Side-chain preferences of a minibinder against a putative bacterial acetyltransferase

The site on this putative bacterial acetyltransferase posed a problem of mixed chemistry. Its strands exposed aromatic and aliphatic side chains right beside charged ones, with polar loops on the flanks, so a binder had to cover a greasy patch without leaving the nearby charges stranded. All structures here were computed, and the effect of each mutation was judged from a prediction model's score for the interface, with nothing measured.

Target sequence: MSTQQDVPGDAQRPEPEIHDEPGLRLVDNTTSGRVELWLDQTFIGFEGVEKHPDGTLELQHTIIDERHGRQGYARTLVTLLLEACQAAGVLVRPTCTYVQDYLERFPQYRSAVAD

Starting binder sequence: RRPADYVESLAMVERVYGFFEDRFARRLRRARERYAGDPRRAARAIRRIRRDIREEIRDLAEKFPGIDADAIIRRLFRKFGL

Predicted structure:
Amino acid sequence: MSTQQDVPGDAQRPEPEIHDEPGLRLVDNTTSGRVELWLDQTFIGFEGVEKHPDGTLELQHTIIDERHGRQGYARTLVTLLLEACQAAGVLVRPTCTYVQDYLERFPQYRSAVAD
Amino acid sequence: RRPADYVESLAMVERVYGFFEDRFARRLRRARERYAGDPRRAARAIRRIRRDIREEIRDLAEKFPGIDADAIIRRLFRKFGL
Repeated sequence: MSTQQDVPGDAQRPEPEIHDEPGLRLVDNTTSGRVELWLDQTFIGFEGVEKHPDGTLELQHTIIDERHGRQGYARTLVTLLLEACQAAGVLVRPTCTYVQDYLERFPQYRSAVAD
Repeated sequence: RRPADYVESLAMVERVYGFFEDRFARRLRRARERYAGDPRRAARAIRRIRRDIREEIRDLAEKFPGIDADAIIRRLFRKFGL
């Protein structure tokens, strides 16, 4: 009888520290070029995006409302967005310098990047 | 206690402007390339792009209380001669 089954499937991979409050959500406003991060009714920020004809999503600008700045919301937004893209099978083209730096720090998300 | 609130607001305005400048420039370039040699269709496409970008700027400004949508719109259209 074994009770120690909390073995992670991806041991030793760095994990970004992100917000996980229940009201935190992405809102797809891609027709206006944005994927928005909200906490309940509070707008936090957005990623500027563009869908390309080949089905890839270009990540262009990471903009967080300064009232919420330096509290980990940029990291949270990018993490949630990349995970949503991976789940949807959508490859990204990160032209945003914040996302480029993020991918150097969290290489587990590099598989989301289009060649 | 933050003496830089004005400076932070200006930086935010510049980031938002940069996002719309980038987006508008790309759409204008594509419309002018697509309708090269057809000035009537190019003009119609540019009018639609202007209408759409105004709506997008106003929508975002409702979410950012310190952002003046009309100021961004005027600055953007002046830069592109529109």

The 82-residue starting binder, which served as the first lead, met the target mainly through two helices and the loop after the second. Each mutant was made from the current lead and compared with it, and only a superior one replaced it.

1. S9F altered a serine in the binder's loop before helix 1, where it only grazed target Glu66. The mutant was far inferior by the score. No reliable pose emerged, but a large nonpolar ring was probably a poor neighbour for that acidic side chain.

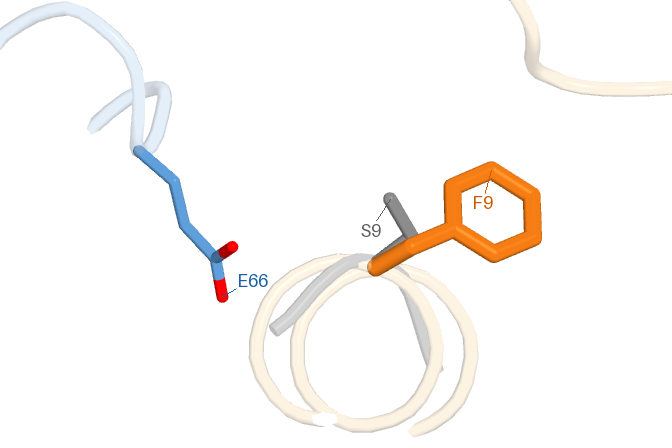
S9F overlaid on the lead's pose near target Glu66, with the old side chain gray, the new one orange and target residues blue. Dashes in these pictures mark polar contacts in a single prediction; the discussion ignores those that don't recur across predictions.

2. L60F enlarged a leucine on binder helix 2 that rested against target Arg34, Phe43 and Phe46. By the score this was much inferior, and the binder could not be placed with confidence. Although aromatic rings often pair well, this space may have been too tight for another.

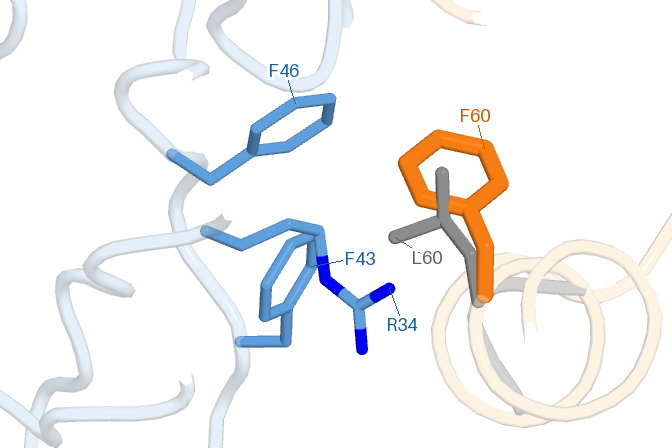
L60F overlaid on the lead's pose, with target Arg34, Phe43 and Phe46.

3. E56Y replaced a glutamate on binder helix 2 that lay against target Ser32. The result was greatly inferior. With no dependable model of the complex, either the added bulk beside the target's loop or the lost charge could have been responsible.

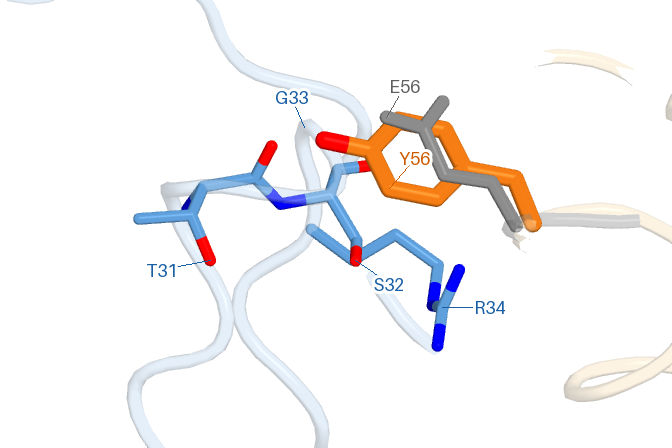
E56Y overlaid on the lead's pose, beside target Thr31 through Arg34.

4. R15W exchanged an arginine on binder helix 1, in contact with target Ile63, for tryptophan. It scored as far inferior and gave no trustworthy pose. Arginine can lay its flexible stem on a hydrophobic residue while keeping its charge in water, which a rigid indole presumably could not imitate.

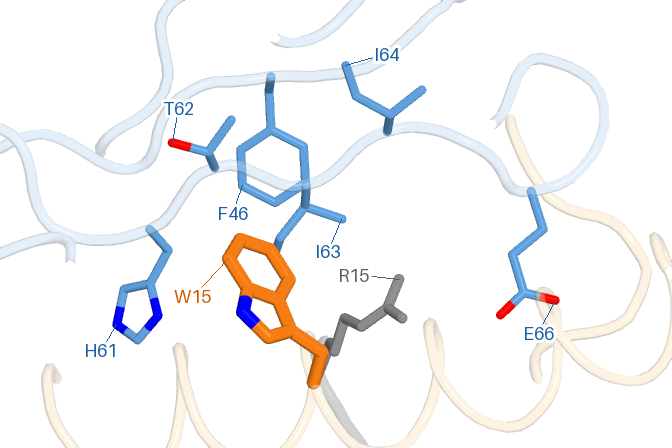
R15W overlaid on the lead's pose, with target Ile63 and its neighbours.

5. E56T put a short, branched residue in place of the binder glutamate that touched target Ser32. This mutant was also markedly inferior, with its placement uncertain. Since both a large and a small neutral residue fared badly, glutamate's charge or reach seemed to matter, and perhaps its liking for helices.

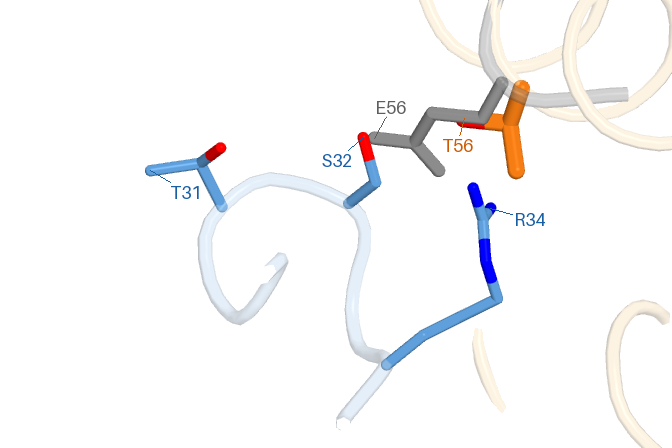
E56T overlaid on the lead's pose, near target Thr31, Ser32 and Arg34.

6. R30A trimmed an arginine on binder helix 1 that formed a salt bridge with target Glu50. The mutant was superior by the score and became the current lead. Ala30 made no lasting target contact, while binder Phe19 gained one with target Gly33. The bridge appeared dispensable, and the helix may have settled a little differently without it.

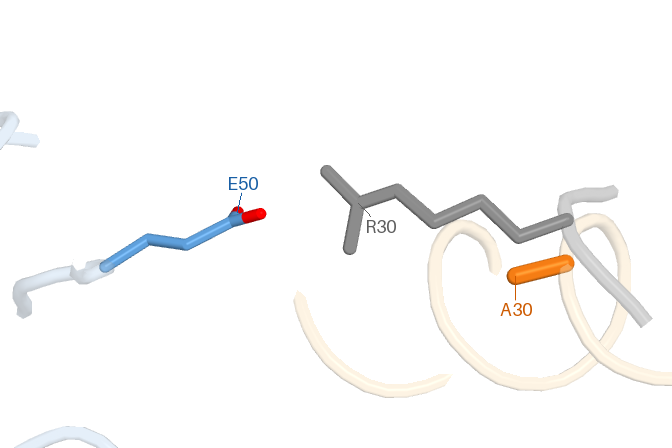
R30A beside target Glu50.

7. F19D changed a phenylalanine on binder helix 1 that sat among target Gly33, Arg34, Phe46, Gly48 and His61. It proved far inferior, and no convincing pose was found. Glycines leave room for a ring to lie close to the backbone, and aspartate would probably have left that space unfilled while burying a charge.

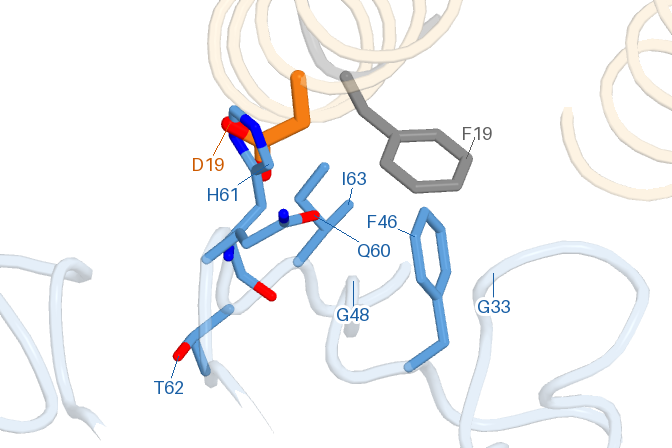
F19D overlaid on the lead's pose, with target residues including Gly33, Phe46, Gly48 and His61.

8. E8A removed a glutamate from the binder's loop before helix 1, where it brushed target Glu66 and Arg70. The score rated this mutant superior, and the mutation was carried forward. Ala8 still scarcely reached Glu66, but binder Tyr6 now lay against that residue and hydrogen-bonded to it. Less repulsion between the acids may have let the loop approach.

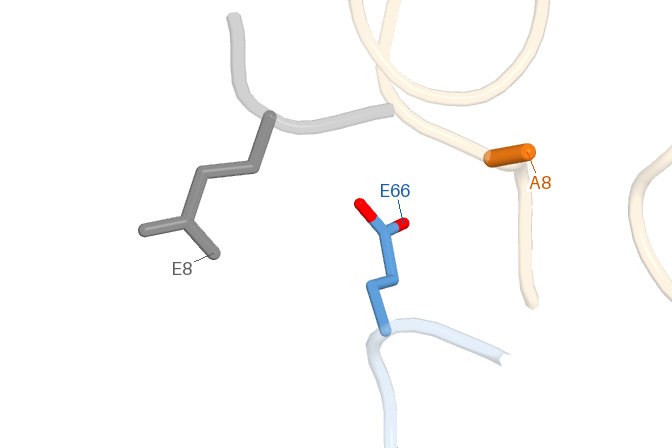
E8A near target Glu66, with the previous binder laid onto the new pose.

9. F64M replaced a phenylalanine in the binder's loop after helix 2 that contacted target Phe43, Ile63 and Asp65. This was superior and took over as the current lead. Met64 kept Phe43 and Asp65 but gave up Ile63, and binder Met12 regained its starting contact with Asp65. A flexible hydrophobic chain probably fitted this partly polar edge more easily.

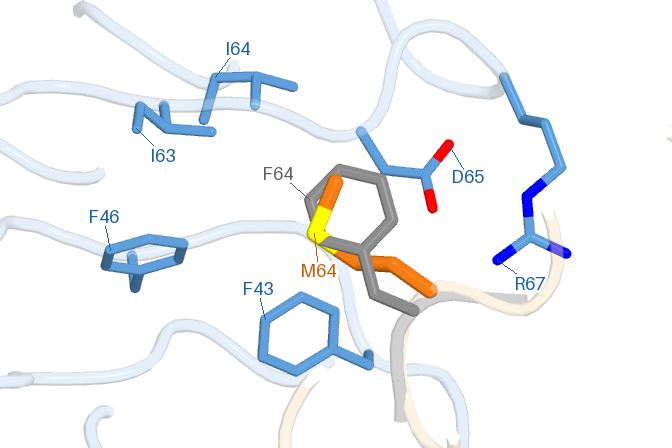
F64M among target Phe43, Ile63, Asp65 and nearby residues.

10. A30R returned arginine to binder helix 1, where the alanine had no regular target partner. The score was essentially level, so Ala30 stayed. The salt bridge to target Glu50 formed again without evident benefit, which suggested that the earlier advantage of alanine depended on the surrounding sequence.

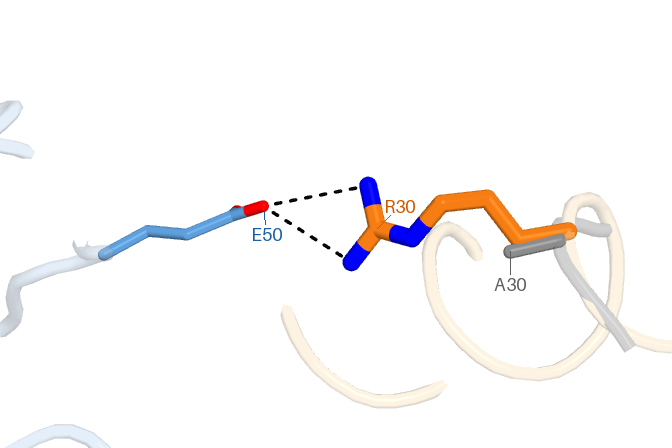
A30R beside target Glu50.

11. D59V altered an aspartate on binder helix 2 that paired with target Arg34 while sitting near the like charge of target Glu36. The mutant was far inferior by the score and lacked a reliable pose. Losing the salt bridge likely outweighed any relief from repulsion, and valine is also a poor helix former.

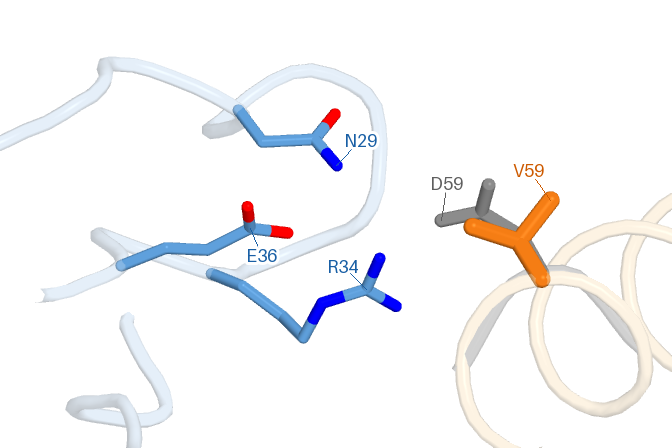
D59V overlaid on the lead's pose, with target Asn29, Arg34 and Glu36.

12. R26E reversed the charge of an arginine on binder helix 1 that bridged target Glu50 and Glu58. The outcome was greatly inferior, with no secure placement of the binder. A carboxylate facing those glutamates would be expected to turn attraction into repulsion.

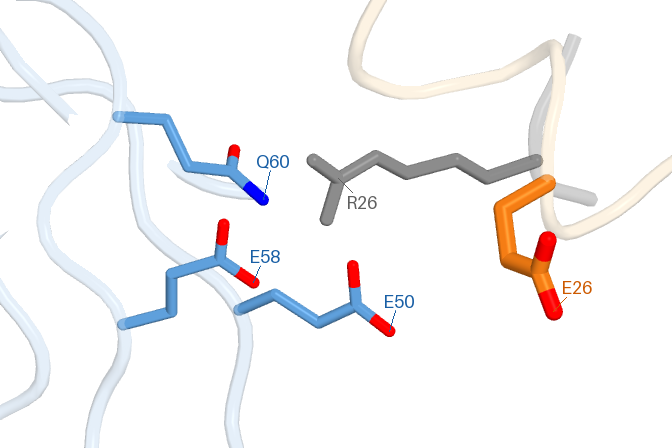
R26E overlaid on the lead's pose, facing target Glu50, Glu58 and Gln60.

13. K63H replaced a lysine on binder helix 2 that lay along target Glu36, Trp38 and Phe43, salt-bridged to Glu36 and close to positively charged target Arg34. It was comparable by the score and was not kept. His63 retained only the aromatic contacts, so losing an attraction and a repulsion together may have roughly cancelled.

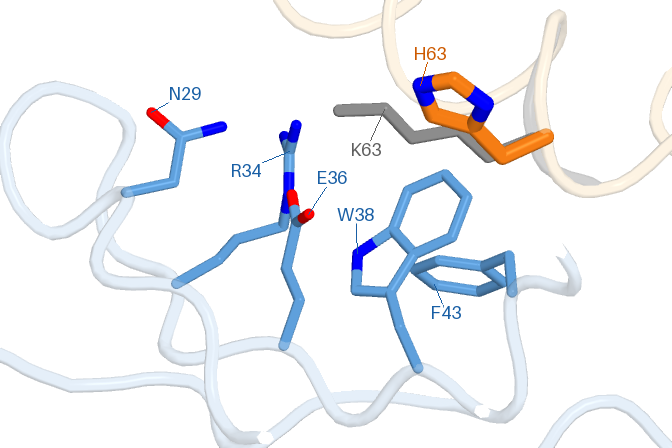
K63H with target Arg34, Glu36, Trp38 and Phe43.

14. P65N changed a proline in the binder's loop after helix 2 that leaned on target Arg67. The mutant was neither superior nor inferior, and proline remained. Asn65 preserved that contact and added a backbone hydrogen bond with target Asp65, which perhaps did little more than replace a bond to water.

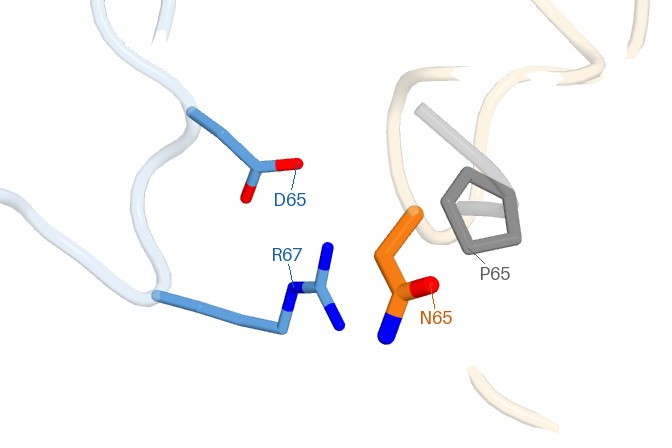
P65N beside target Asp65 and Arg67.

15. S9N lengthened the binder's loop serine, which by now hydrogen-bonded to target Glu66 through both backbone and side chain. This was inferior by the score. Asn9 kept those bonds and pressed against Glu66, and binder Val16 reached target Ile63, but binder Tyr6 lost its hydrogen bond to Glu66. Together with S9F, this suggested room for only a small residue.

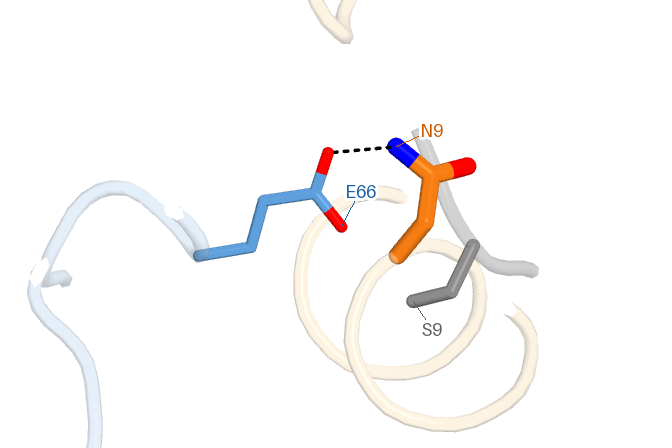
S9N beside target Glu66.

16. L60F was made again, now in the current lead, where the binder leucine still touched target Arg34, Phe43 and Phe46. Once more it was far inferior. This time a pose was available: Phe60 kept the same partners, but binder Asp59 lost its bridge to Arg34, and binder Phe19 and Glu56 parted from target Gly33 and Ser32, respectively. The ring seemed to wedge neighbouring contacts apart.

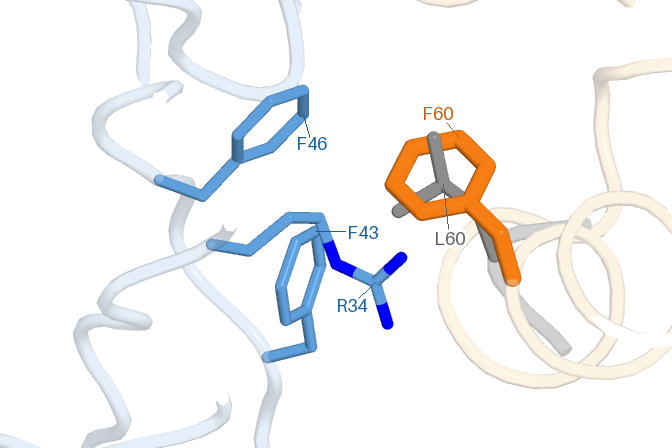
L60F against target Arg34, Phe43 and Phe46.

17. R26H substituted histidine for the binder arginine paired with target Glu50 and Glu58. The mutant came out inferior, though less severely than R26E. His26 only skimmed Glu50, probably because it was too short and too rarely charged to maintain either salt bridge.

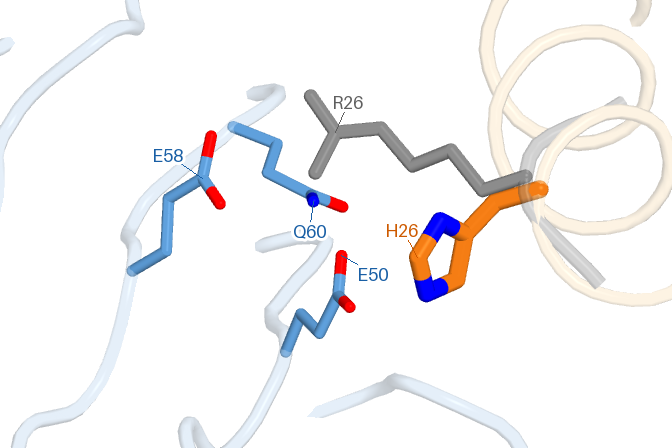
R26H facing target Glu50, Glu58 and Gln60.

18. L10P placed proline at the start of binder helix 1, where the leucine had no persistent contact with the target. It was superior by the score and became the current lead. Pro10 made no steady contact either, so the interface did not explain the gain. Proline suits the first turn of a helix and may have stiffened the junction with the preceding loop.

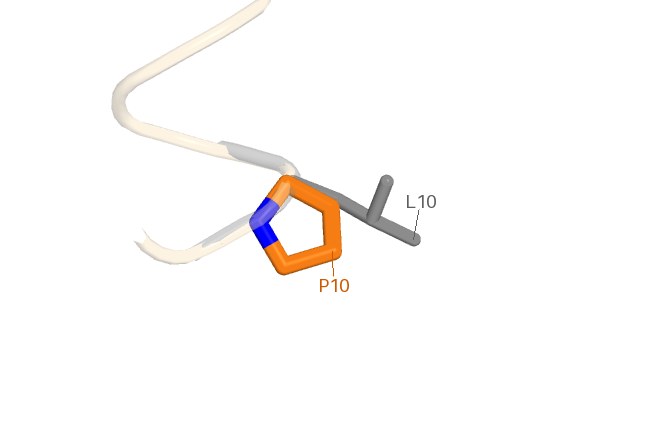
L10P on the binder, with no target residue near enough to be drawn.

19. F19Y added a hydroxyl to the binder ring lodged among target Gly33, Arg34, Phe46, Gly48 and His61. The score was about unchanged, and Phe19 was retained. Tyr19 kept most of the packing, hydrogen-bonded to the backbone of target Ser32 and Gly33, and touched target Ile63, which binder Arg15 released. That loss and the cost of desolvating the hydroxyl may have offset the new bonds.

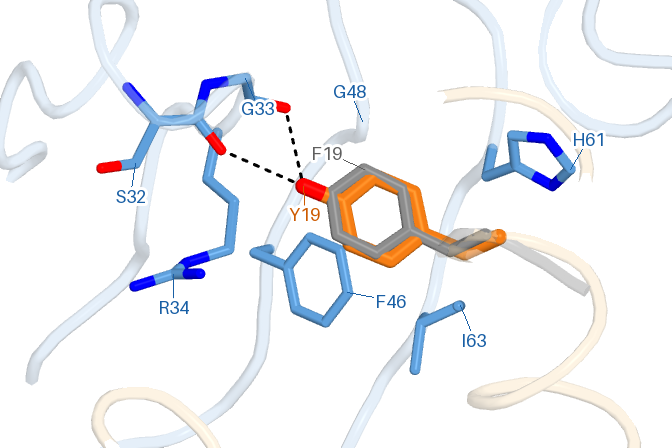
F19Y with target Ser32, Gly33, Arg34, Phe46, Gly48, His61 and Ile63.

The best design overall was E8A/L10P/R30A/F64M, which was far superior to the starting binder by the score and had a confidently predicted interface.

Final binder sequence: RRPADYVASPAMVERVYGFFEDRFARRLRAARERYAGDPRRAARAIRRIRRDIREEIRDLAEKMPGIDADAIIRRLFRKFGL

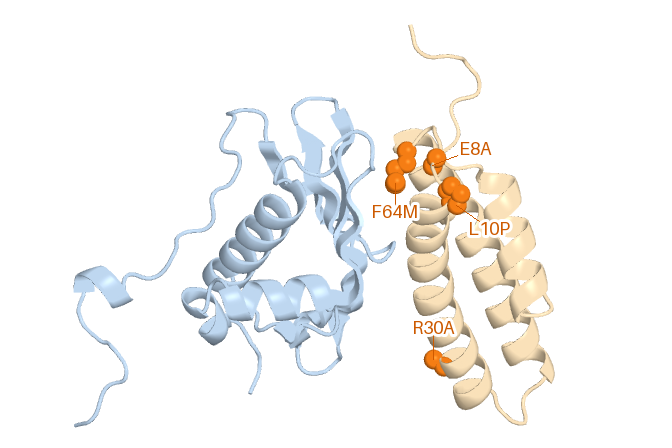
The final complex, with the target pale blue, the binder pale orange and the side chains that differ from the start as orange spheres.

The predictions favored a binder with a closely fitted hydrophobic centre: an aromatic ring at position 19, either phenylalanine or tyrosine, over target Phe46, Gly48 and His61, leucine at 60 against target Phe43 and Phe46, and a flexible methionine at 64. Around it they favored binder Arg26 opposite target Glu50 and Glu58, binder Asp59 opposite target Arg34, binder Glu56 beside target Ser32, and binder Arg15 along target Ile63. Near target Glu66, the preferred binder loop had an uncharged alanine at 8 and a small serine at 9, followed by proline at 10.

Binder positions 30, 63 and 65 tolerated the alternatives tried, and extra polar contacts did not by themselves improve predicted binding. The changes to avoid on the binder were a larger residue at 9 or 60, tryptophan at 15, an acid at 19 or 26, and loss of the charged side chains at 26, 56 and 59.